# Shaping an antibody Fv against an Agrococcus DivIVA domain protein

An isoleucine in an acidic loop is the most distinctive residue of this site on the DivIVA domain-containing protein from Agrococcus. The starting antibody gathers its heavy-chain CDRs around it, while the light chain covers a leucine and an arginine at the end of a helix.

Target: MLTADDVISARFATTRFGPGYDMDAVDDFLDRVARTLRAYAEHDGDGIELLAADIPAQRFSVTTFREGYAQLEVDDFLDRAETALRALEAAALRGPAGA

Starting Fv: VH: QVQLVQSGAEVKKPGASVKVSCKAFGYTFTFGLMHWVRQAPGQGLEWVGWIFLGGDRTNYAQKFQGRVTMTRDTSISTAYMELSRLRSDDTAVYYCARTDMLDPEREIWGQGTMVTVSS VL: DIQMTQSPSSVSASVGDRVTIACRASESIDDFLNWYQQRPGKAPQLLIYAASNLVSGVPSRFSGSGSGTDFTLTINSLQPEDFATYYCQQYDGFTLTFGGGTKLEIK

This is the structural model for those sequences.
Amino acid sequence: MLTADDVISARFATTRFGPGYDMDAVDDFLDRVARTLRAYAEHDGDGIELLAADIPAQRFSVTTFREGYAQLEVDDFLDRAETALRALEAAALRGPAGA
Amino acid sequence: QVQLVQSGAEVKKPGASVKVSCKAFGYTFTFGLMHWVRQAPGQGLEWVGWIFLGGDRTNYAQKFQGRVTMTRDTSISTAYMELSRLRSDDTAVYYCARTDMLDPEREIWGQGTMVTVSS
Amino acid sequence: DIQMTQSPSSVSASVGDRVTIACRASESIDDFLNWYQQRPGKAPQLLIYAASNLVSGVPSRFSGSGSGTDFTLTINSLQPEDFATYYCQQYDGFTLTFGGGTKLEIK
């Protein structure tokens, strides 16, 4: 399952010729994902910043004439993050500390 | 200790709106779910909806769609529920309840706010 | 929308009795079901979560069972403090629905 460390370590190809996602916006959102995954791992319900449903709702500015992250790589990574958050949410509904 | 303190009782006329507040003390009010639950006199519990305190996501019971708005102001650790176009059958005690997504035993309820709707 | 049907709506019982309260969901909710106790004039208190897990400090005379659509709260050997109203509540998918309640009265 995707971990906070996996998110922190994630790298994406960048684009110079074609649309890419704004790198600062992606980095900021992934920081929230990482903090949320860490909150689950540390059993800190107050540290949960995102719900799984927030991932497909997130919109990023698209770059055309400057460097951005490759959209398909970001989208694929966010799909993994959504899957991980859905699993953690389902586990949390079943019992104490989401174990 | 963590505590939820709600605004005082309200008397409203049909067609008006009411905004109930729920202030958290002794705890970080930045994330988690705040539920609103009401209870008409002599009646059962009815879920109104929740707001995710970490963002702007809300989820309302179908019965209240279009009449309820839930907001929060993290700078003053306060959640709000506003119910519009009030009618006499909205007379109830309105509770806020904070749930911990990872520890259901840390559930905390406010003291309730009586809202009376009468002509 | 998931509907919760709770029965009976009221029950009269004596101290020492065993009482069983039923709750039925309109569709499967796995084990995403809570039981609450409410005394008059007070906020509800969580007794059981995930159908069968007792909250710390709740007396062992309370138990919950069931999964899917049919759930039961059992109180063995009623005590004077158990006379209250009990609610089931589903939480599948982060939406909540309460049962209609069961008022437990002293006979």

All structures here are modelled, and effects on binding are predicted from those models rather than measured. Numbering runs sequentially along each chain, and each mutant is compared with the parent sequence, meaning the best design so far.

## The heavy CDRs and the loop around target Ile48

The first mutant changes heavy Gly32 to Ala, at a CDR-H1 position with no persistent target contact. It is predicted to be deleterious, so Gly32 stays. The mutant cannot be placed reliably on the target. Perhaps the loop needs glycine's small size or backbone freedom, but no contact explains the result.

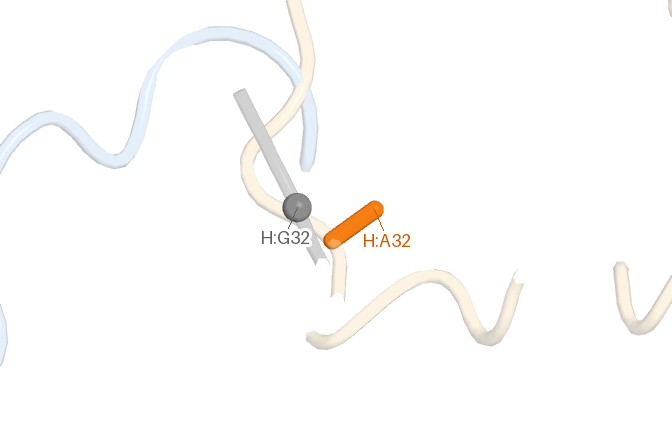
Heavy Gly32 to Ala, overlaid on the parent's pose, with the old residue gray and the new one orange; target residues, blue in close-ups, are too distant to appear. These views use one predicted model apiece and draw its polar contacts as dashes; some don't hold up in repeat predictions, and the text doesn't count them.

Heavy Met101 to Leu alters a CDR-H3 residue lying against target Ile48 and Leu51. Predicted affinity is higher, and Leu101 enters the parent sequence. In this model the leucine touches only Ile48, so added contact is not the explanation. A less flexible hydrophobic side chain may simply cost less to hold in place.

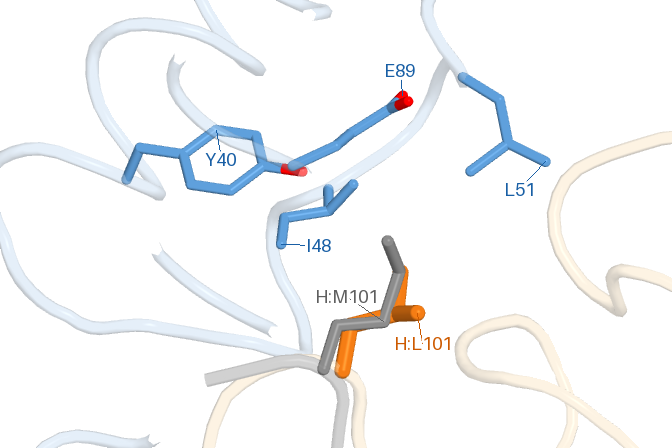
Heavy Met101 to Leu, with target Tyr40, Ile48, Leu51 and Glu89.

Heavy Phe31 to Ser removes a CDR-H1 ring that rests on target Asp46, Ile48 and Glu49. The replacement is predicted to be beneficial and is kept. Serine hydrogen-bonds to the backbone of target Gly45 and Ile48 and still touches Asp46, while light Ala50 picks up target Arg94. A small hydroxyl side chain probably suits this polar stretch better than a bulky ring.

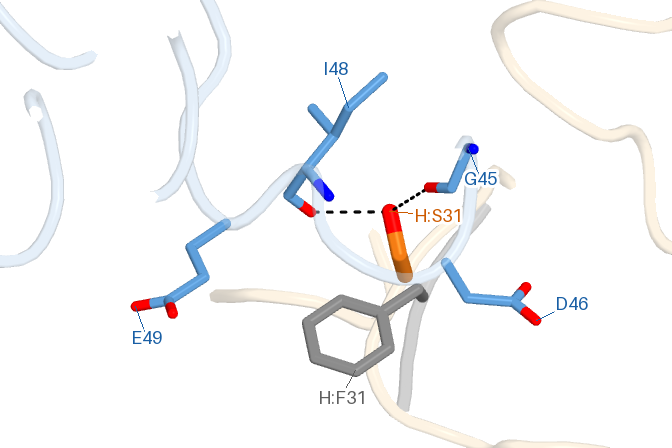
Heavy Phe31 to Ser, with target Gly45, Asp46, Ile48 and Glu49.

The next mutant combines heavy Phe52 to Tyr with heavy Arg98 to Lys. Phe52 lies along target Ile48 through Leu51, and Arg98 forms a salt bridge with target Asp46. Predicted affinity is much lower, and both replacements are dropped. No dependable binding geometry emerges. The added hydroxyl may be hard to bury, or lysine may not reproduce arginine's reach, but the effects cannot be separated.

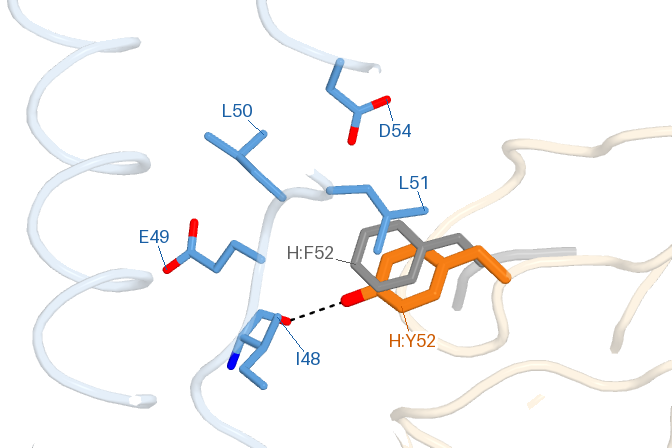
Heavy Phe52 to Tyr, with target Ile48, Glu49, Leu50, Leu51 and Asp54.

## The target's helix end and acidic loop

Heavy Asp100 to Ser comes paired with light Tyr49 to Arg. The aspartate sits near the like charge of target Asp46, and the framework tyrosine leans on target Pro96. Together they are predicted to be strongly deleterious, and neither is kept. Ser100 makes no lasting contact, and Arg49 only grazes target Arg94, Gly95 and Pro96. Heavy Ser31 loses its hydrogen bond to target Ile48, heavy Arg106 its salt bridge to Asp46, and light Ala50 its contact with Arg94. These losses may outweigh any relief of charge repulsion.

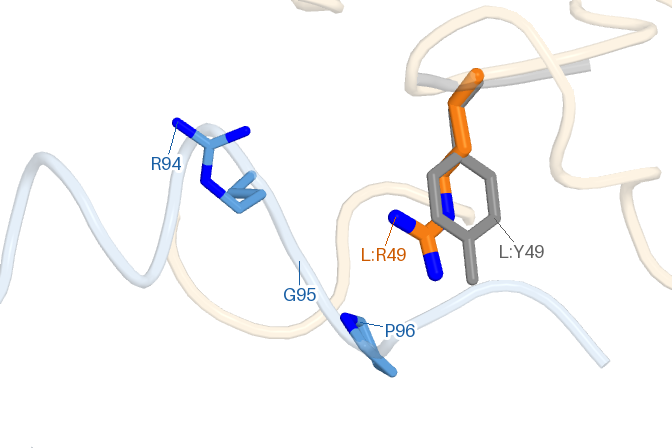
Light Tyr49 to Arg, with target Arg94, Gly95 and Pro96.

Light Tyr49 to Arg is then combined with light Tyr91 to Leu. Tyr49 touches target Pro96, while Tyr91 in CDR-L3 packs against target Leu93 and hydrogen-bonds to its backbone. Predicted affinity is lower, leaving the parent sequence unchanged. Arg49 again only skims the target, and Leu91 has no stable partner. Losing either ring could matter, as could placing a positive charge beside target Arg94.

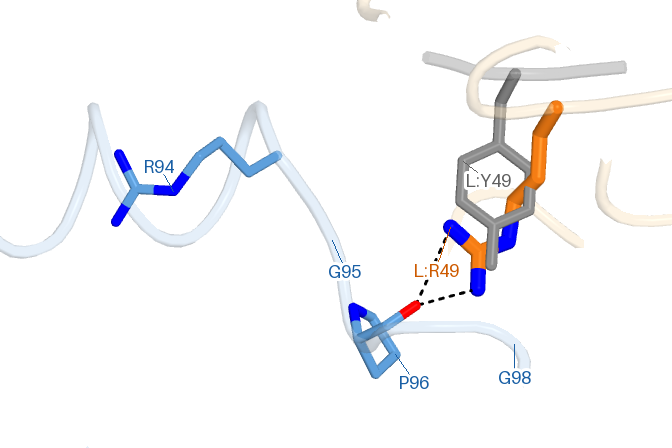
Light Tyr49 to Arg, with target Arg94, Gly95, Pro96 and Gly98.

Another mutant pairs heavy Gly54 to Lys with light Tyr91 to Trp. Gly54 in CDR-H2 just brushes target Arg32 and Glu49, while Tyr91 holds target Leu93 as before. The pair is predicted to be beneficial, and both are carried forward. Lys54 hydrogen-bonds to the backbone of target Asp46 and lies against Glu49. Trp91 keeps the Leu93 packing without the hydrogen bond.

Elsewhere, light Asp31 and Tyr49 gain packing against target Arg94, and light Phe32 against Ala90, while heavy Ser31 loses its hydrogen bonds and its Asp46 contact. Lysine plausibly complements the acidic loop, and a larger ring may settle the light chain against the helix, but neither can be credited alone.

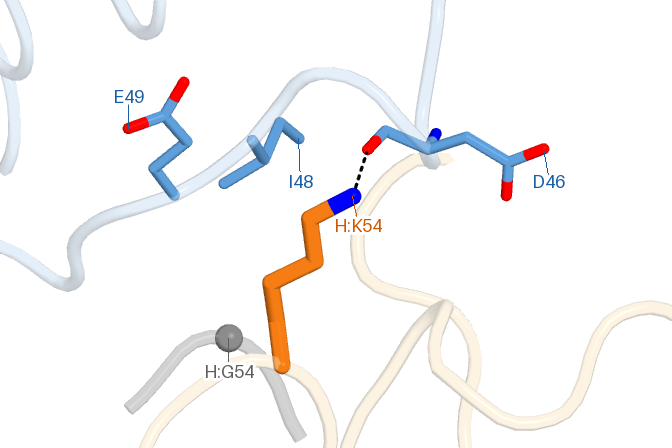
Heavy Gly54 to Lys, with target Asp46, Ile48 and Glu49.

## The rim at CDR-H1 and CDR-L3

Heavy Phe29 to Leu changes a residue with no regular target contact. It is predicted to be neutral and is not adopted. Leucine does not engage the target either, which probably explains the tolerance, although heavy Thr28 loses touch with target Asp46.

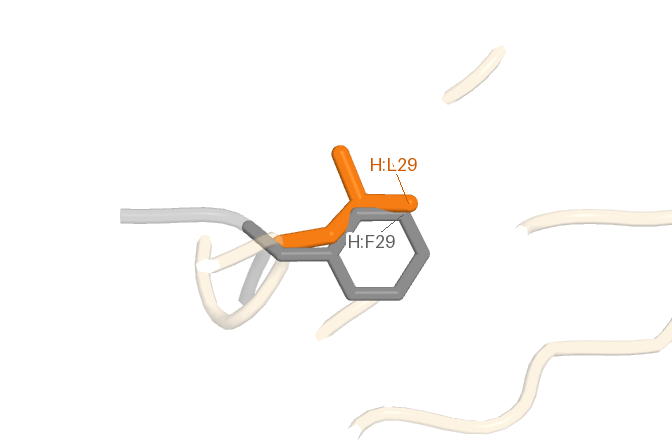
Heavy Phe29 to Leu, with no target residue near enough to show.

Next door, heavy Thr30 to Asn also alters a side chain with no settled partner on the target. Predicted affinity is about the same, and Thr30 stays. Asparagine finds no partner either. Contacts of heavy Thr28 with target Asp46 and heavy Phe52 with target Ile48 drop out, apparently at little cost.

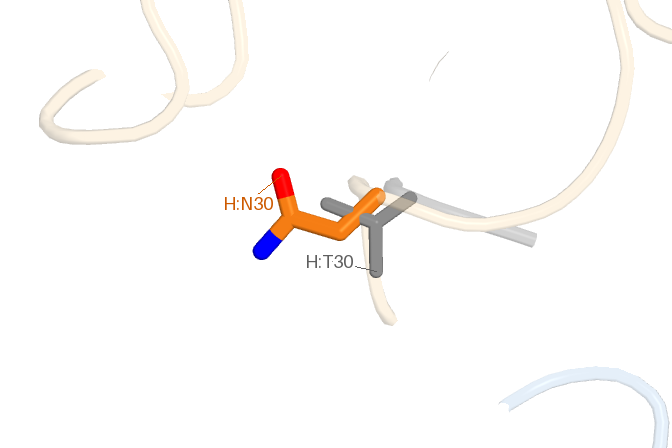
Heavy Thr30 to Asn, with no target residue in drawing range.

Light Asp92 to Thr replaces a residue in marginal contact with target Leu93. This mutant is predicted to be deleterious and is set aside. Threonine makes no consistent contact, and light Phe32 loses Leu93, although light Phe94 gains target Glu89. The aspartate may help indirectly by positioning nearby aromatic residues.

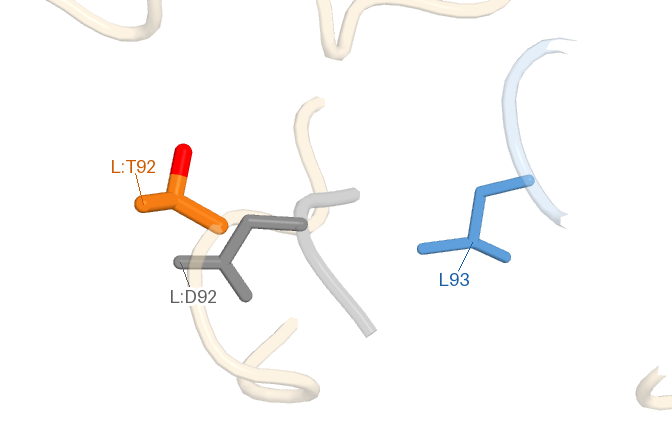
Light Asp92 to Thr, with target Leu93.

Heavy Thr28 to Gln lengthens a side chain that rests against target Asp46. The predicted effect is neutral, so the parent sequence keeps threonine. Glutamine makes the same contact, suggesting that either polar residue serves at this edge.

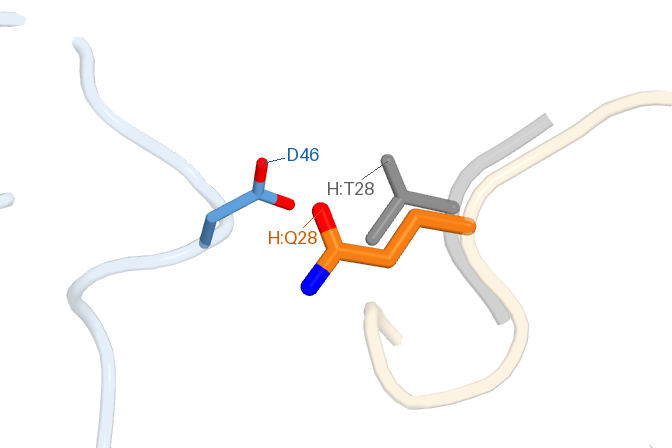
Heavy Thr28 to Gln, with target Asp46.

## CDR-H3 against target Ile48 and Leu51

Heavy Leu101 to Thr changes a residue that, in the current parent sequence, touches both target Ile48 and Leu51. Predicted affinity is much lower, and leucine stays. Threonine contacts target Tyr40 and Ile48 but misses Leu51. Heavy Thr28 also loses target Asp46, and light Asn53 loses a hydrogen bond to the backbone of target Arg94. A shorter, more polar side chain probably fills this hydrophobic spot poorly.

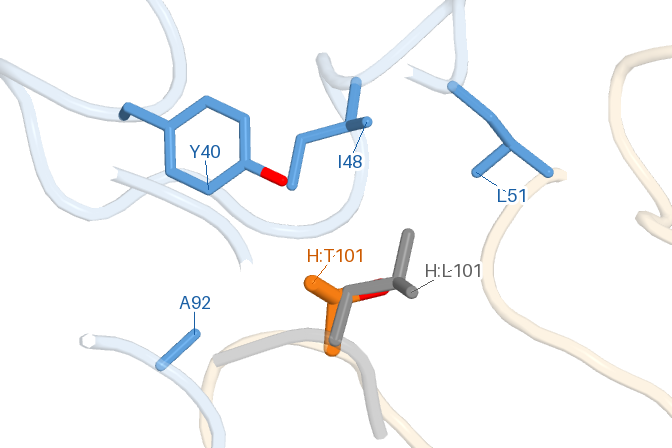
Heavy Leu101 to Thr, with target Tyr40, Ile48, Leu51 and Ala92.

Heavy Leu101 to Asp puts a carboxylate where the leucine meets target Ile48 and Leu51. It is predicted to be strongly deleterious and is discarded. The model yields no trustworthy bound arrangement. The likely problem is burying a negative charge against hydrophobic residues beside an already acidic loop.

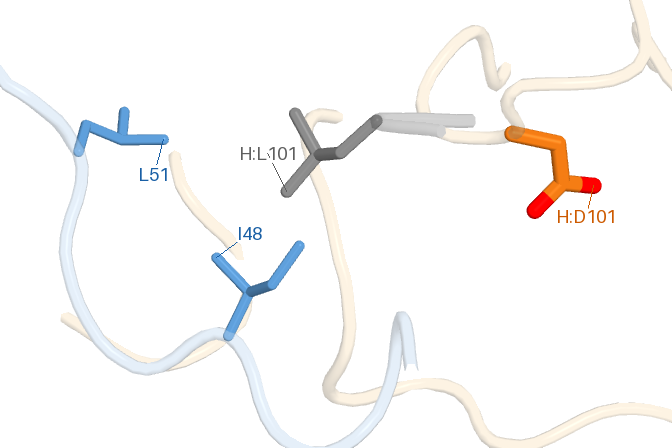
Heavy Leu101 to Asp, overlaid on the parent's pose, with target Ile48 and Leu51.

## The light chain around target Leu93 and Arg94

Light Gly93 to Arg adds a long, charged side chain where glycine only just reaches target Leu93. Predicted affinity is lower, so glycine is retained. Arginine finds no lasting partner, though light Phe94 gains contact with target Glu89 and Leu93. The contacts do not explain the decline, which may reflect a backbone preference for glycine.

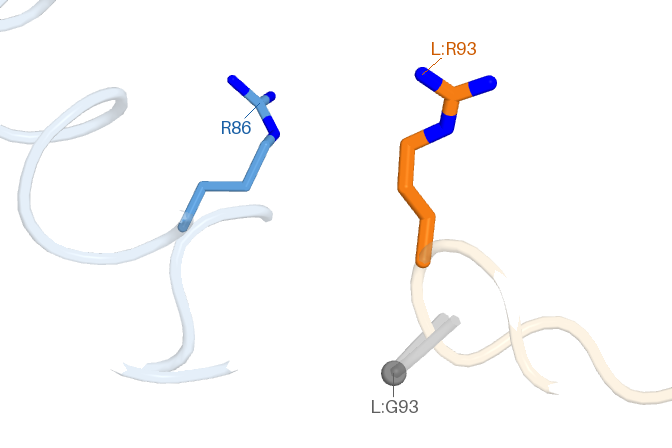
Light Gly93 to Arg, with the parent overlaid on the mutant's pose and target Arg86 shown.

Light Tyr49 to Ser removes the ring that now lies against target Arg94. The replacement is predicted to be deleterious and is not kept. Serine has no stable target contact. Because this replacement comes alone, it suggests that the tyrosine itself contributes, consistent with both mutants that carry arginine here.

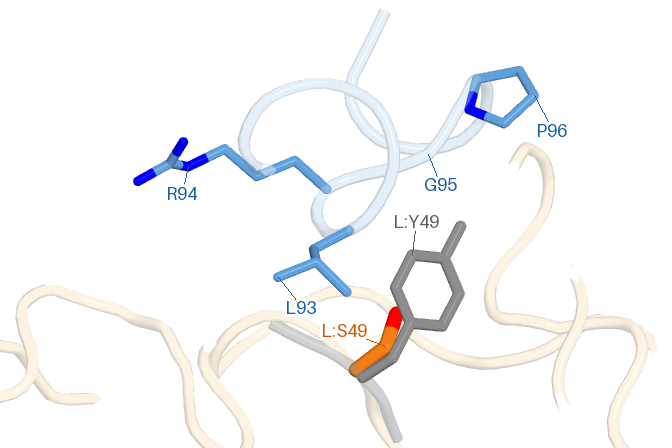
Light Tyr49 to Ser, with target Leu93, Arg94, Gly95 and Pro96.

## The whole interface

The best design carries heavy Phe31 to Ser, Gly54 to Lys and Met101 to Leu, plus light Tyr91 to Trp. Its predicted affinity is much higher than that of the starting Fv, and its interface is modelled with confidence.

Final Fv: VH: QVQLVQSGAEVKKPGASVKVSCKAFGYTFTSGLMHWVRQAPGQGLEWVGWIFLKGDRTNYAQKFQGRVTMTRDTSISTAYMELSRLRSDDTAVYYCARTDLLDPEREIWGQGTMVTVSS VL: DIQMTQSPSSVSASVGDRVTIACRASESIDDFLNWYQQRPGKAPQLLIYAASNLVSGVPSRFSGSGSGTDFTLTINSLQPEDFATYYCQQWDGFTLTFGGGTKLEIK

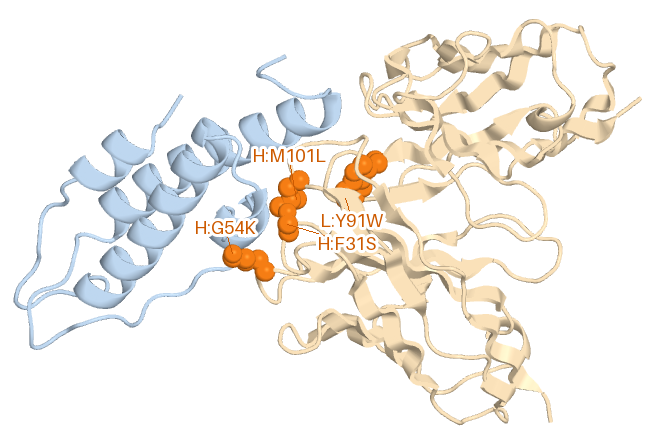
The final complex, with the target pale blue, the binder pale orange and the side chains that differ from the start as orange spheres.

The predictions favor a hydrophobic center over target Ile48 and Leu51, supplied by heavy Trp50, Phe52, Leu101 and Leu102. The clearest preference is at heavy 101, where leucine beats methionine, and threonine and aspartate fare far worse. Around that center they favor polar residues: a small serine at heavy 31 and, tested only alongside light Trp91, a lysine at heavy 54 facing the acidic loop. Heavy Arg57 pairs with target Asp54, though it is never varied.

At the helix end, the predictions favor aromatic cover for target Leu93 and Arg94 from light Phe32, Tyr49 and Trp91, with light Asp31 providing a salt bridge to Arg94. They argue against replacing light Tyr49 with a small side chain, and against combining heavy Tyr52 with Lys98. They also favor leaving heavy Gly32, light Asp92 and light Gly93 alone, even though these residues make little or no contact with the target.